# Mutating a minibinder against a Pseudomonas DNA-binding response regulator

The target is a DNA-binding response regulator from an unclassified Pseudomonas.

Target sequence: MQEREHTRKRPGRTTPREFEVLKLVLLGYSNKDIAQQLGISDYTARDHVSALLKKNQVKNRAQLIALHVSGSRKKKLEHPYI

Starting binder: MNPDDDDRDDMIQLVRIVKEMIRKGEGREEAEKLARTLKIWAERNDDEYVAEKVKKLERLLAQ

The predicted pose of the binder on its target:
Amino acid sequence: MQEREHTRKRPGRTTPREFEVLKLVLLGYSNKDIAQQLGISDYTARDHVSALLKKNQVKNRAQLIALHVSGSRKKKLEHPYI
Amino acid sequence: MNPDDDDRDDMIQLVRIVKEMIRKGEGREEAEKLARTLKIWAERNDDEYVAEKVKKLERLLAQ
Repeated sequence: MQEREHTRKRPGRTTPREFEVLKLVLLGYSNKDIAQQLGISDYTARDHVSALLKKNQVKNRAQLIALHVSGSRKKKLEHPYI
Repeated sequence: MNPDDDDRDDMIQLVRIVKEMIRKGEGREEAEKLARTLKIWAERNDDEYVAEKVKKLERLLAQ
């Protein structure tokens, strides 16, 4: 008798909608601006930002933005595409 | 309509991060990118406090 394992949800993976939200955050958009750009509610935009904070283990938007600049540094920020 | 106040507190934190980067001489290109993000946010939200902070950052970075 084989016990069937349920596929677990993998935390930490950025969804396509969350990625769209992240791009706007990095461009300096507020939750309100994000909502307007994506045609979603302010509440939904805030929820996406909150999910990004959790997945990146940072406390706030500032740390999220700084993390992505730092992450680019780790990937040899000074190396242009060839 | 104005965004939530949590956005402003986050941007003030980002100002502090950029000031520290400039002080240490670490990641000038990154500091410029972050200052640009702050500038856009301040302009979109008509936030004079953050806008003044950005002007100071830009002066430091222009040296």

Every structure and every effect on binding here is a computational prediction, not a measurement.

## Helix 2 and the target surface around I65

In this binder, L34Y reduces predicted binding. L34, on the binder's second helix, rests against target I65 and V69, and with tyrosine there the binder cannot be placed reliably. The ring may be too bulky for this spot. The starting design remains the running best.

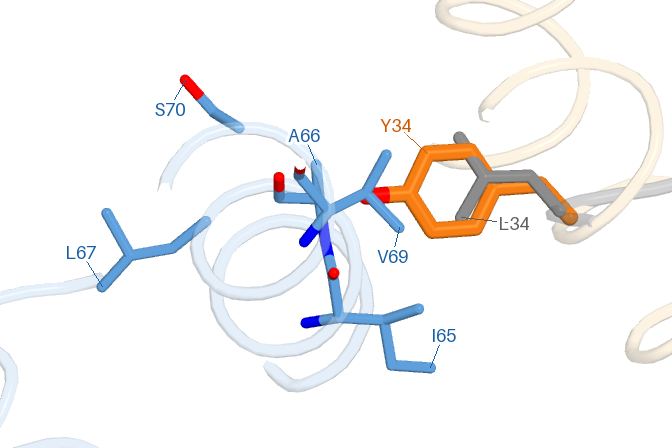
L34Y laid onto the earlier design's pose near target I65, A66 and V69, with the old side chain gray, the new one orange and target residues blue. In every panel, a dashed line is a polar contact in that particular model; the text follows the consensus of the predictions, so the two can differ.

With T37I included, the binder is expected to outbind the running best. T37, on helix 2, touches target I65 and hydrogen-bonds to the backbone of target L26. Isoleucine gives up that bond and packs against both residues, while binder D10 gains contact with target N60. A nonpolar side chain probably suits this greasy patch better than a hydroxyl does. T37I is carried forward.

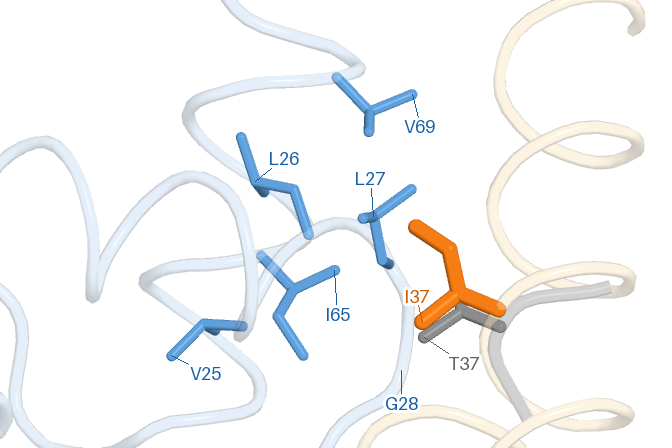
T37I beside target L26, G28 and I65.

For E29D, the computed effect on binding is about null. Neither side chain at this helix 2 position keeps contact with the target. Elsewhere, binder D7 gains contact with target S30 and a hydrogen bond to target N31, while binder D10 leaves target N60. The mutation is not kept.

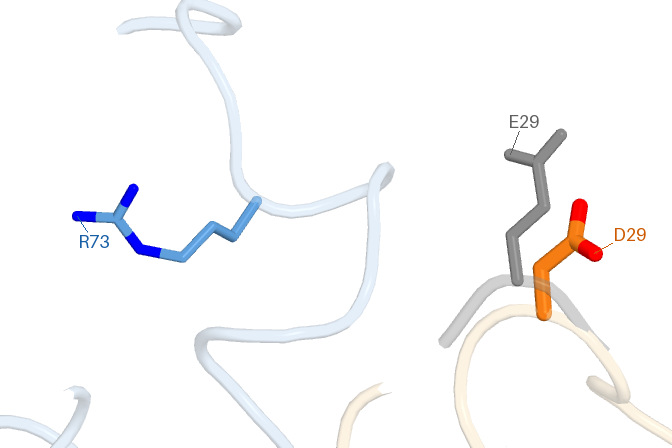
E29D with target R73.

The modelled interaction between the target and the L34F mutant suffers. Phenylalanine keeps target I65 and V69 and adds A66, while binder D6 gains a salt bridge to target R46 and binder D7 meets target S30. These gains do not explain the decline, though a rigid ring may fit awkwardly here. L34 stays.

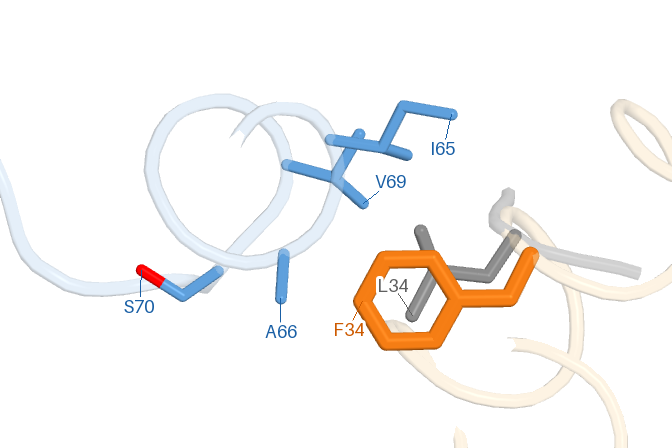
L34F beside target I65, A66 and V69.

Together, Q13L and L34Y sharply reduce predicted binding. On helix 1, L13 still touches target A62 but cannot make glutamine's hydrogen bond to target N60. Y34 contacts target I65, A66 and V69 and hydrogen-bonds to the A66 backbone, and binder I40 reaches target L27. Losing the N60 bond may compound the cost of a ring at 34, but Q13L is not tested alone. Neither is kept.

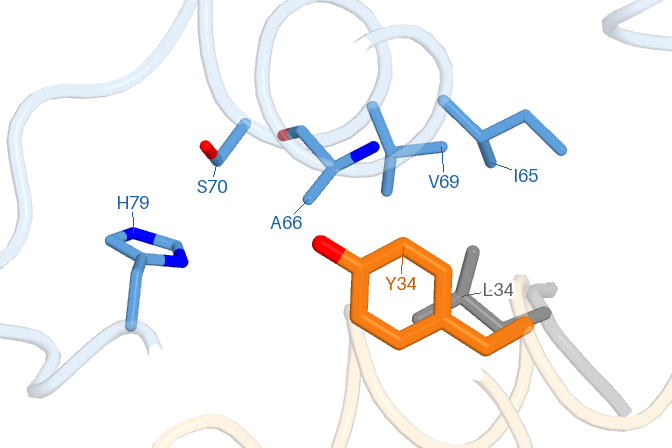
L34Y in the double mutant, with target I65, A66, V69 and H79.

## The contact with target Y29 and D33

A binder carrying R44I is expected to fall far short of the running best. R44, on helix 2, lies against target Y29 and forms a salt bridge with target D33, whereas the mutant has no dependable bound arrangement. Short, uncharged isoleucine presumably cannot replace that pairing. R44 stays.

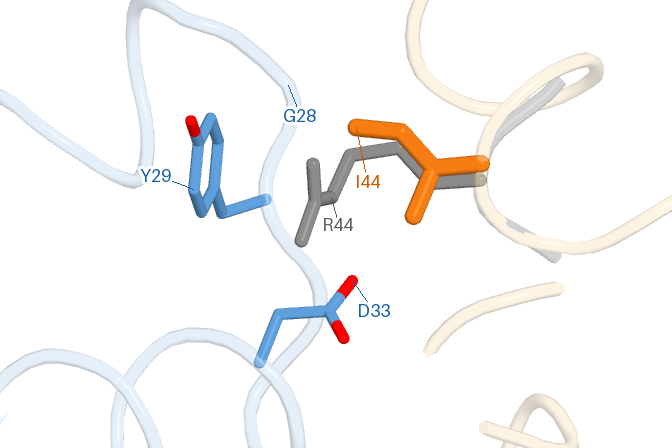
R44I with target G28, Y29 and D33.

The computed effect of E26D with R44K is unfavorable. Binder position 26 sits in a loop and has no lasting target contact in either form. K44 still touches target Y29 and D33 but loses the salt bridge. This suggests that arginine's reach and forked tip matter beyond its charge, although the two mutations are not separated. Both are dropped.

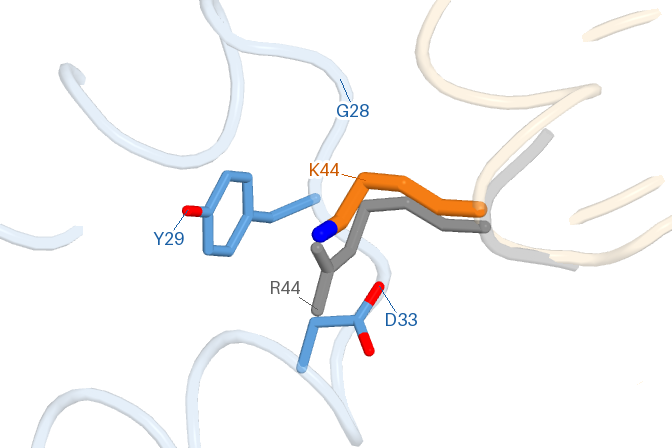
R44K beside target Y29 and D33.

## The nonpolar center and the binder's loop

The predicted interaction suffers badly in the mutant with L14Y and I37F. In the running best, L14 on helix 1 meets target A62 and I65, and I37 meets target L26 and I65. With both aromatic, no trustworthy pose emerges. Crowding around I65 is a plausible cause, though either ring could be responsible, and neither is kept.

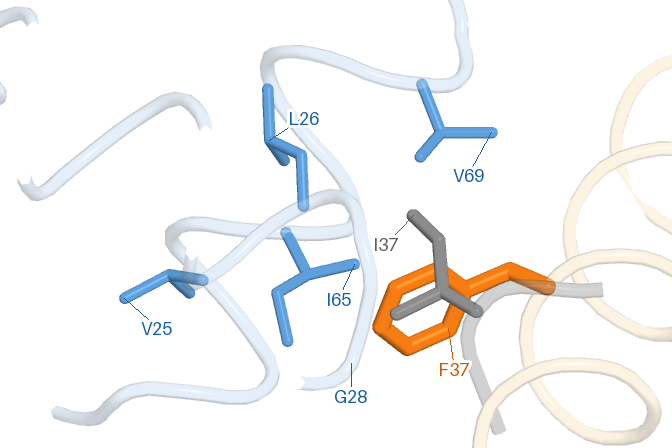
I37F with target V25, L26 and I65.

In this binder, E26R leaves predicted binding essentially unaltered. The loop residue holds no stable contact with the target under either charge, which probably explains the indifference. Binder D7 picks up target S30, without evident benefit. E26 stays.

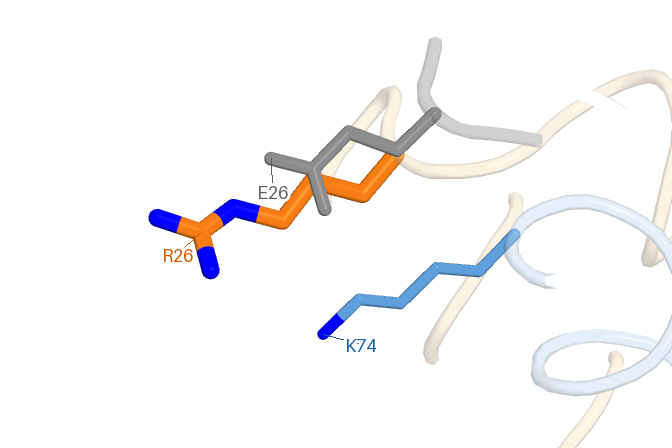
E26R with target K74.

With L34E, the binder is expected to track the running best closely. Glutamate keeps target V69 and trades I65 for A66. Its flexible stem may supply enough packing while the charged end stays near water. Set beside tyrosine and phenylalanine, this suggests that shape matters more than hydrophobicity at binder position 34. Leucine is retained.

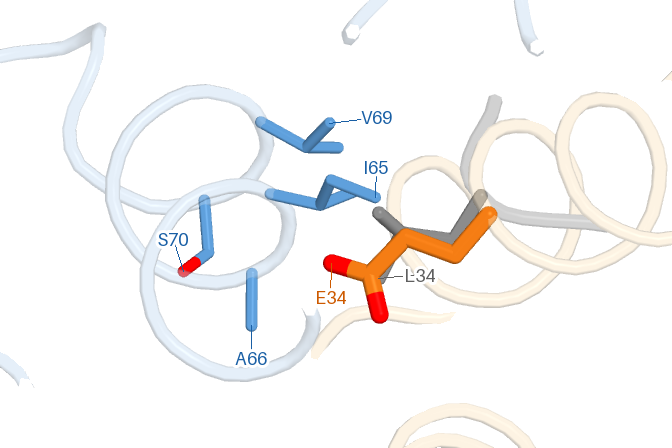
L34E beside target I65, A66 and V69.

## Helix 1 along target N60 to A66

For D10Y with E26R, the computed effect is strongly unfavorable. Binder D10 normally lies against target N60 and R61 and hydrogen-bonds to the R61 backbone, but the mutant's placement is uncertain. Since E26R alone changes little, D10Y is the likely cause, perhaps because a large ring cannot reproduce aspartate's close polar contact. The pair is discarded.

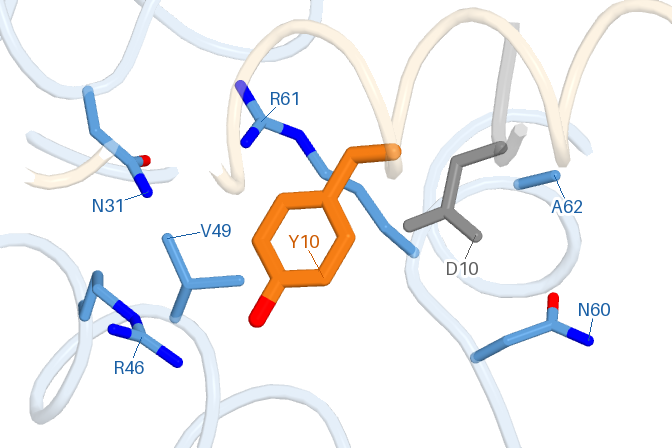
D10Y with target N60, R61 and A62.

The modelled interaction between the target and the mutant with D7L and N45K suffers. L7 touches target S30 and R61 but loses aspartate's salt bridge to R61. On helix 2, N45 only grazes target S30, whereas K45 forms a salt bridge with target D33. Binder L34 adds target A66, and binder W41 bonds to the backbone of target G28. However, binder D10 loses its N60 contact and R61 backbone bond, and binder M11 leaves R61. The looser hold around R61 may outweigh the gains, though neither mutation is isolated. Both are dropped.

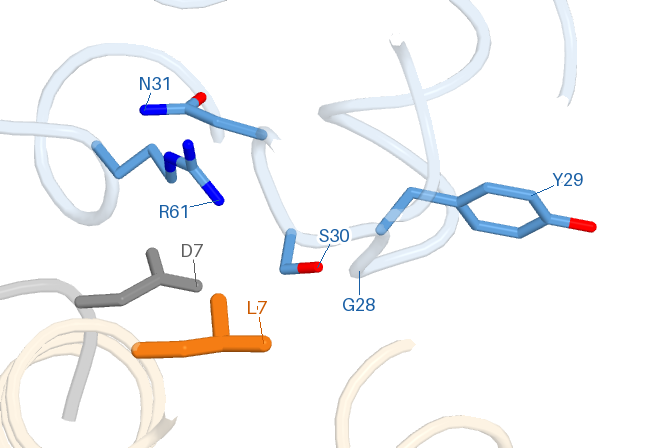
D7L beside target S30, N31 and R61.

Together, I17Y and I40V boost predicted binding. On helix 1, Y17 keeps isoleucine's contact with target A66 and extends to target L77. On helix 2, V40 rests on target G28, as I40 does. The tyrosine's longer reach is one possible explanation, but the smaller valine may also contribute. Both join T37I in the running best.

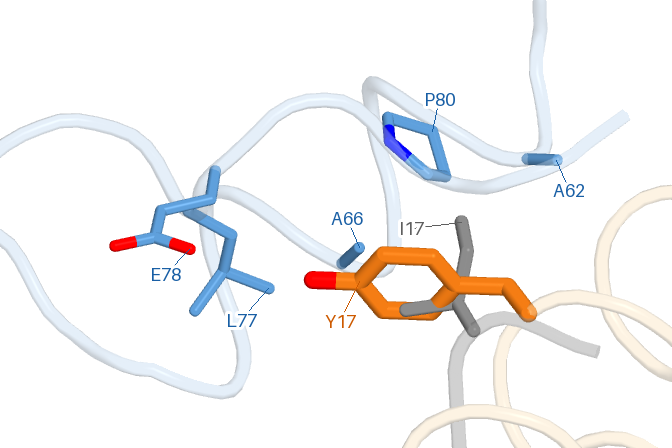
I17Y with target A62, A66 and L77.

## Around the target's G28 to S30 loop

As long as R44N is included, the binder is predicted to underperform the running best. Asparagine only brushes target G28, Y29 and D33, and the salt bridge disappears, although binder D7 gains target S30. The side chain seems too short, as well as uncharged, to stand in for arginine. R44 stays.

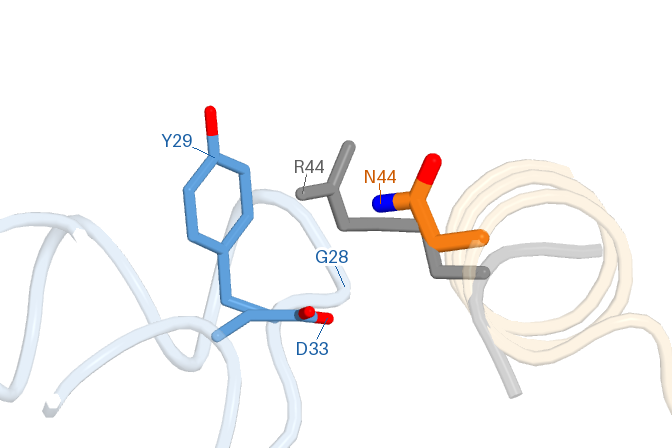
R44N with target G28, Y29 and D33.

The computed effect of W41F is roughly neutral. On helix 2, tryptophan covers target G28 and S30, while phenylalanine covers only G28. Binder M11 gains target I65, and binder V40 gains target L27. Glycine leaves its backbone accessible, so either flat ring can plausibly lie there. W41 is retained.

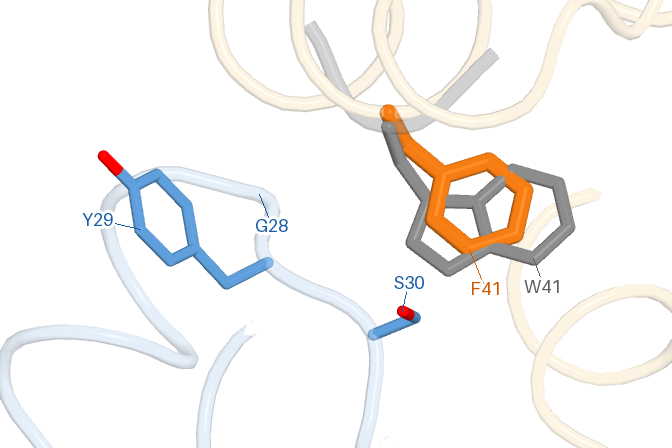
W41F beside target G28, Y29 and S30.

With L34H and R44W, the predicted interaction suffers greatly. The mutations replace the leucine facing target I65 and V69 and the arginine facing target Y29 and D33, and the binder can no longer be positioned with confidence. Their shares are unknown, but the result agrees with the other rings at 34 and the other replacements of R44. Neither is kept.

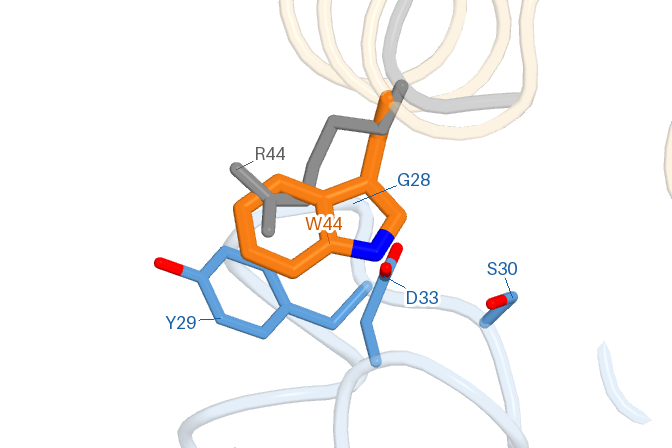
R44W laid onto the earlier design's pose, with target Y29, S30 and D33.

## The first turns of helix 1

In this binder, P3K with L14F greatly reduces predicted binding. In the running best, P3 skims target R46 and L14 sits against target A62 and I65, while the mutant has no reliable pose. Lysine might repel R46, or phenylalanine might crowd the center, and this pair cannot distinguish the two. Both are dropped.

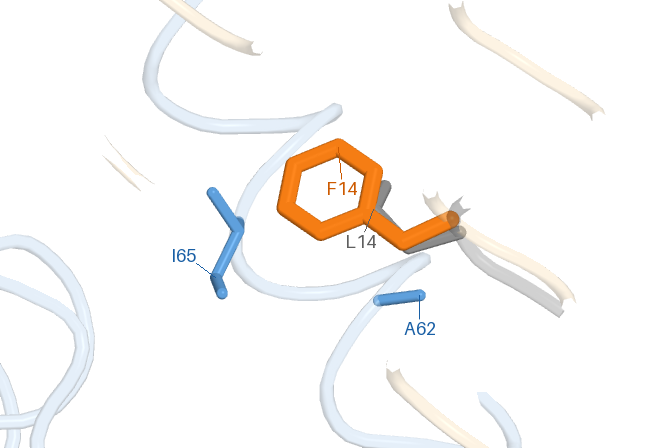
L14F with target A62 and I65.

With D7E included, the binder is expected to outbind the running best. Glutamate preserves the salt bridge to target R61, adds packing against target S30 and R61, and hydrogen-bonds to the backbone of target N31. Its extra methylene probably lets one acidic side chain reach both stretches of the target more comfortably. D7E is carried forward.

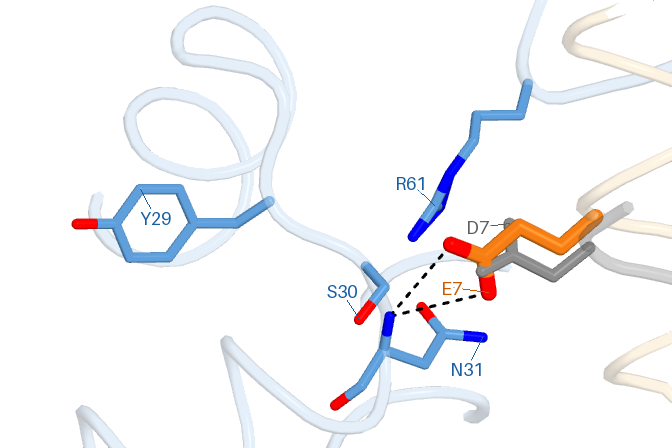
D7E beside target S30, N31 and R61.

## The whole interface

The best design overall carries D7E, I17Y, T37I and I40V, and its predicted binding is far better than that of the starting design.

Final binder: MNPDDDERDDMIQLVRYVKEMIRKGEGREEAEKLARILKVWAERNDDEYVAEKVKKLERLLAQ

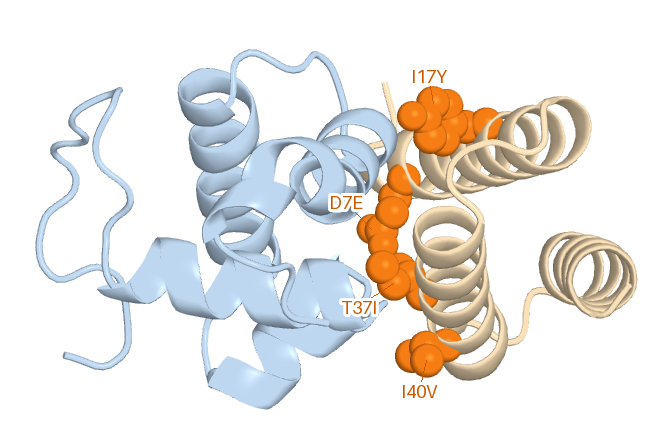
The final complex, with the target pale blue, the binder pale orange and the side chains that differ from the start as orange spheres.

The predictions favor a center of medium-sized aliphatic side chains around target I65, supplied by binder L14, L34 and I37 and flanked by M11. Isoleucine is preferred to threonine at 37, and position 34 tolerates glutamate. Rings are best avoided at 34, and possibly at 14 and 37, where they appear only in double mutants.

Aromatic residues fit better beside that center. Tryptophan or phenylalanine serves at binder position 41 over target G28. Binder Y17, against target A66, is favored as a pair with V40, although its contact with target L77 does not persist in the final model.

On the polar side, the predictions favor glutamate at binder position 7 for target R61 and N31, aspartate at 10 for the R61 backbone, and probably glutamine at 13 for target N60. They also favor arginine at 44 for target Y29 and D33, since every mutant that replaces it fares worse, even the one with lysine. The single mutations at binder positions 26 and 29 make little difference. Overall, the predictions favor a binder that covers target I65 without crowding it and keeps both salt bridges, to target R61 and D33.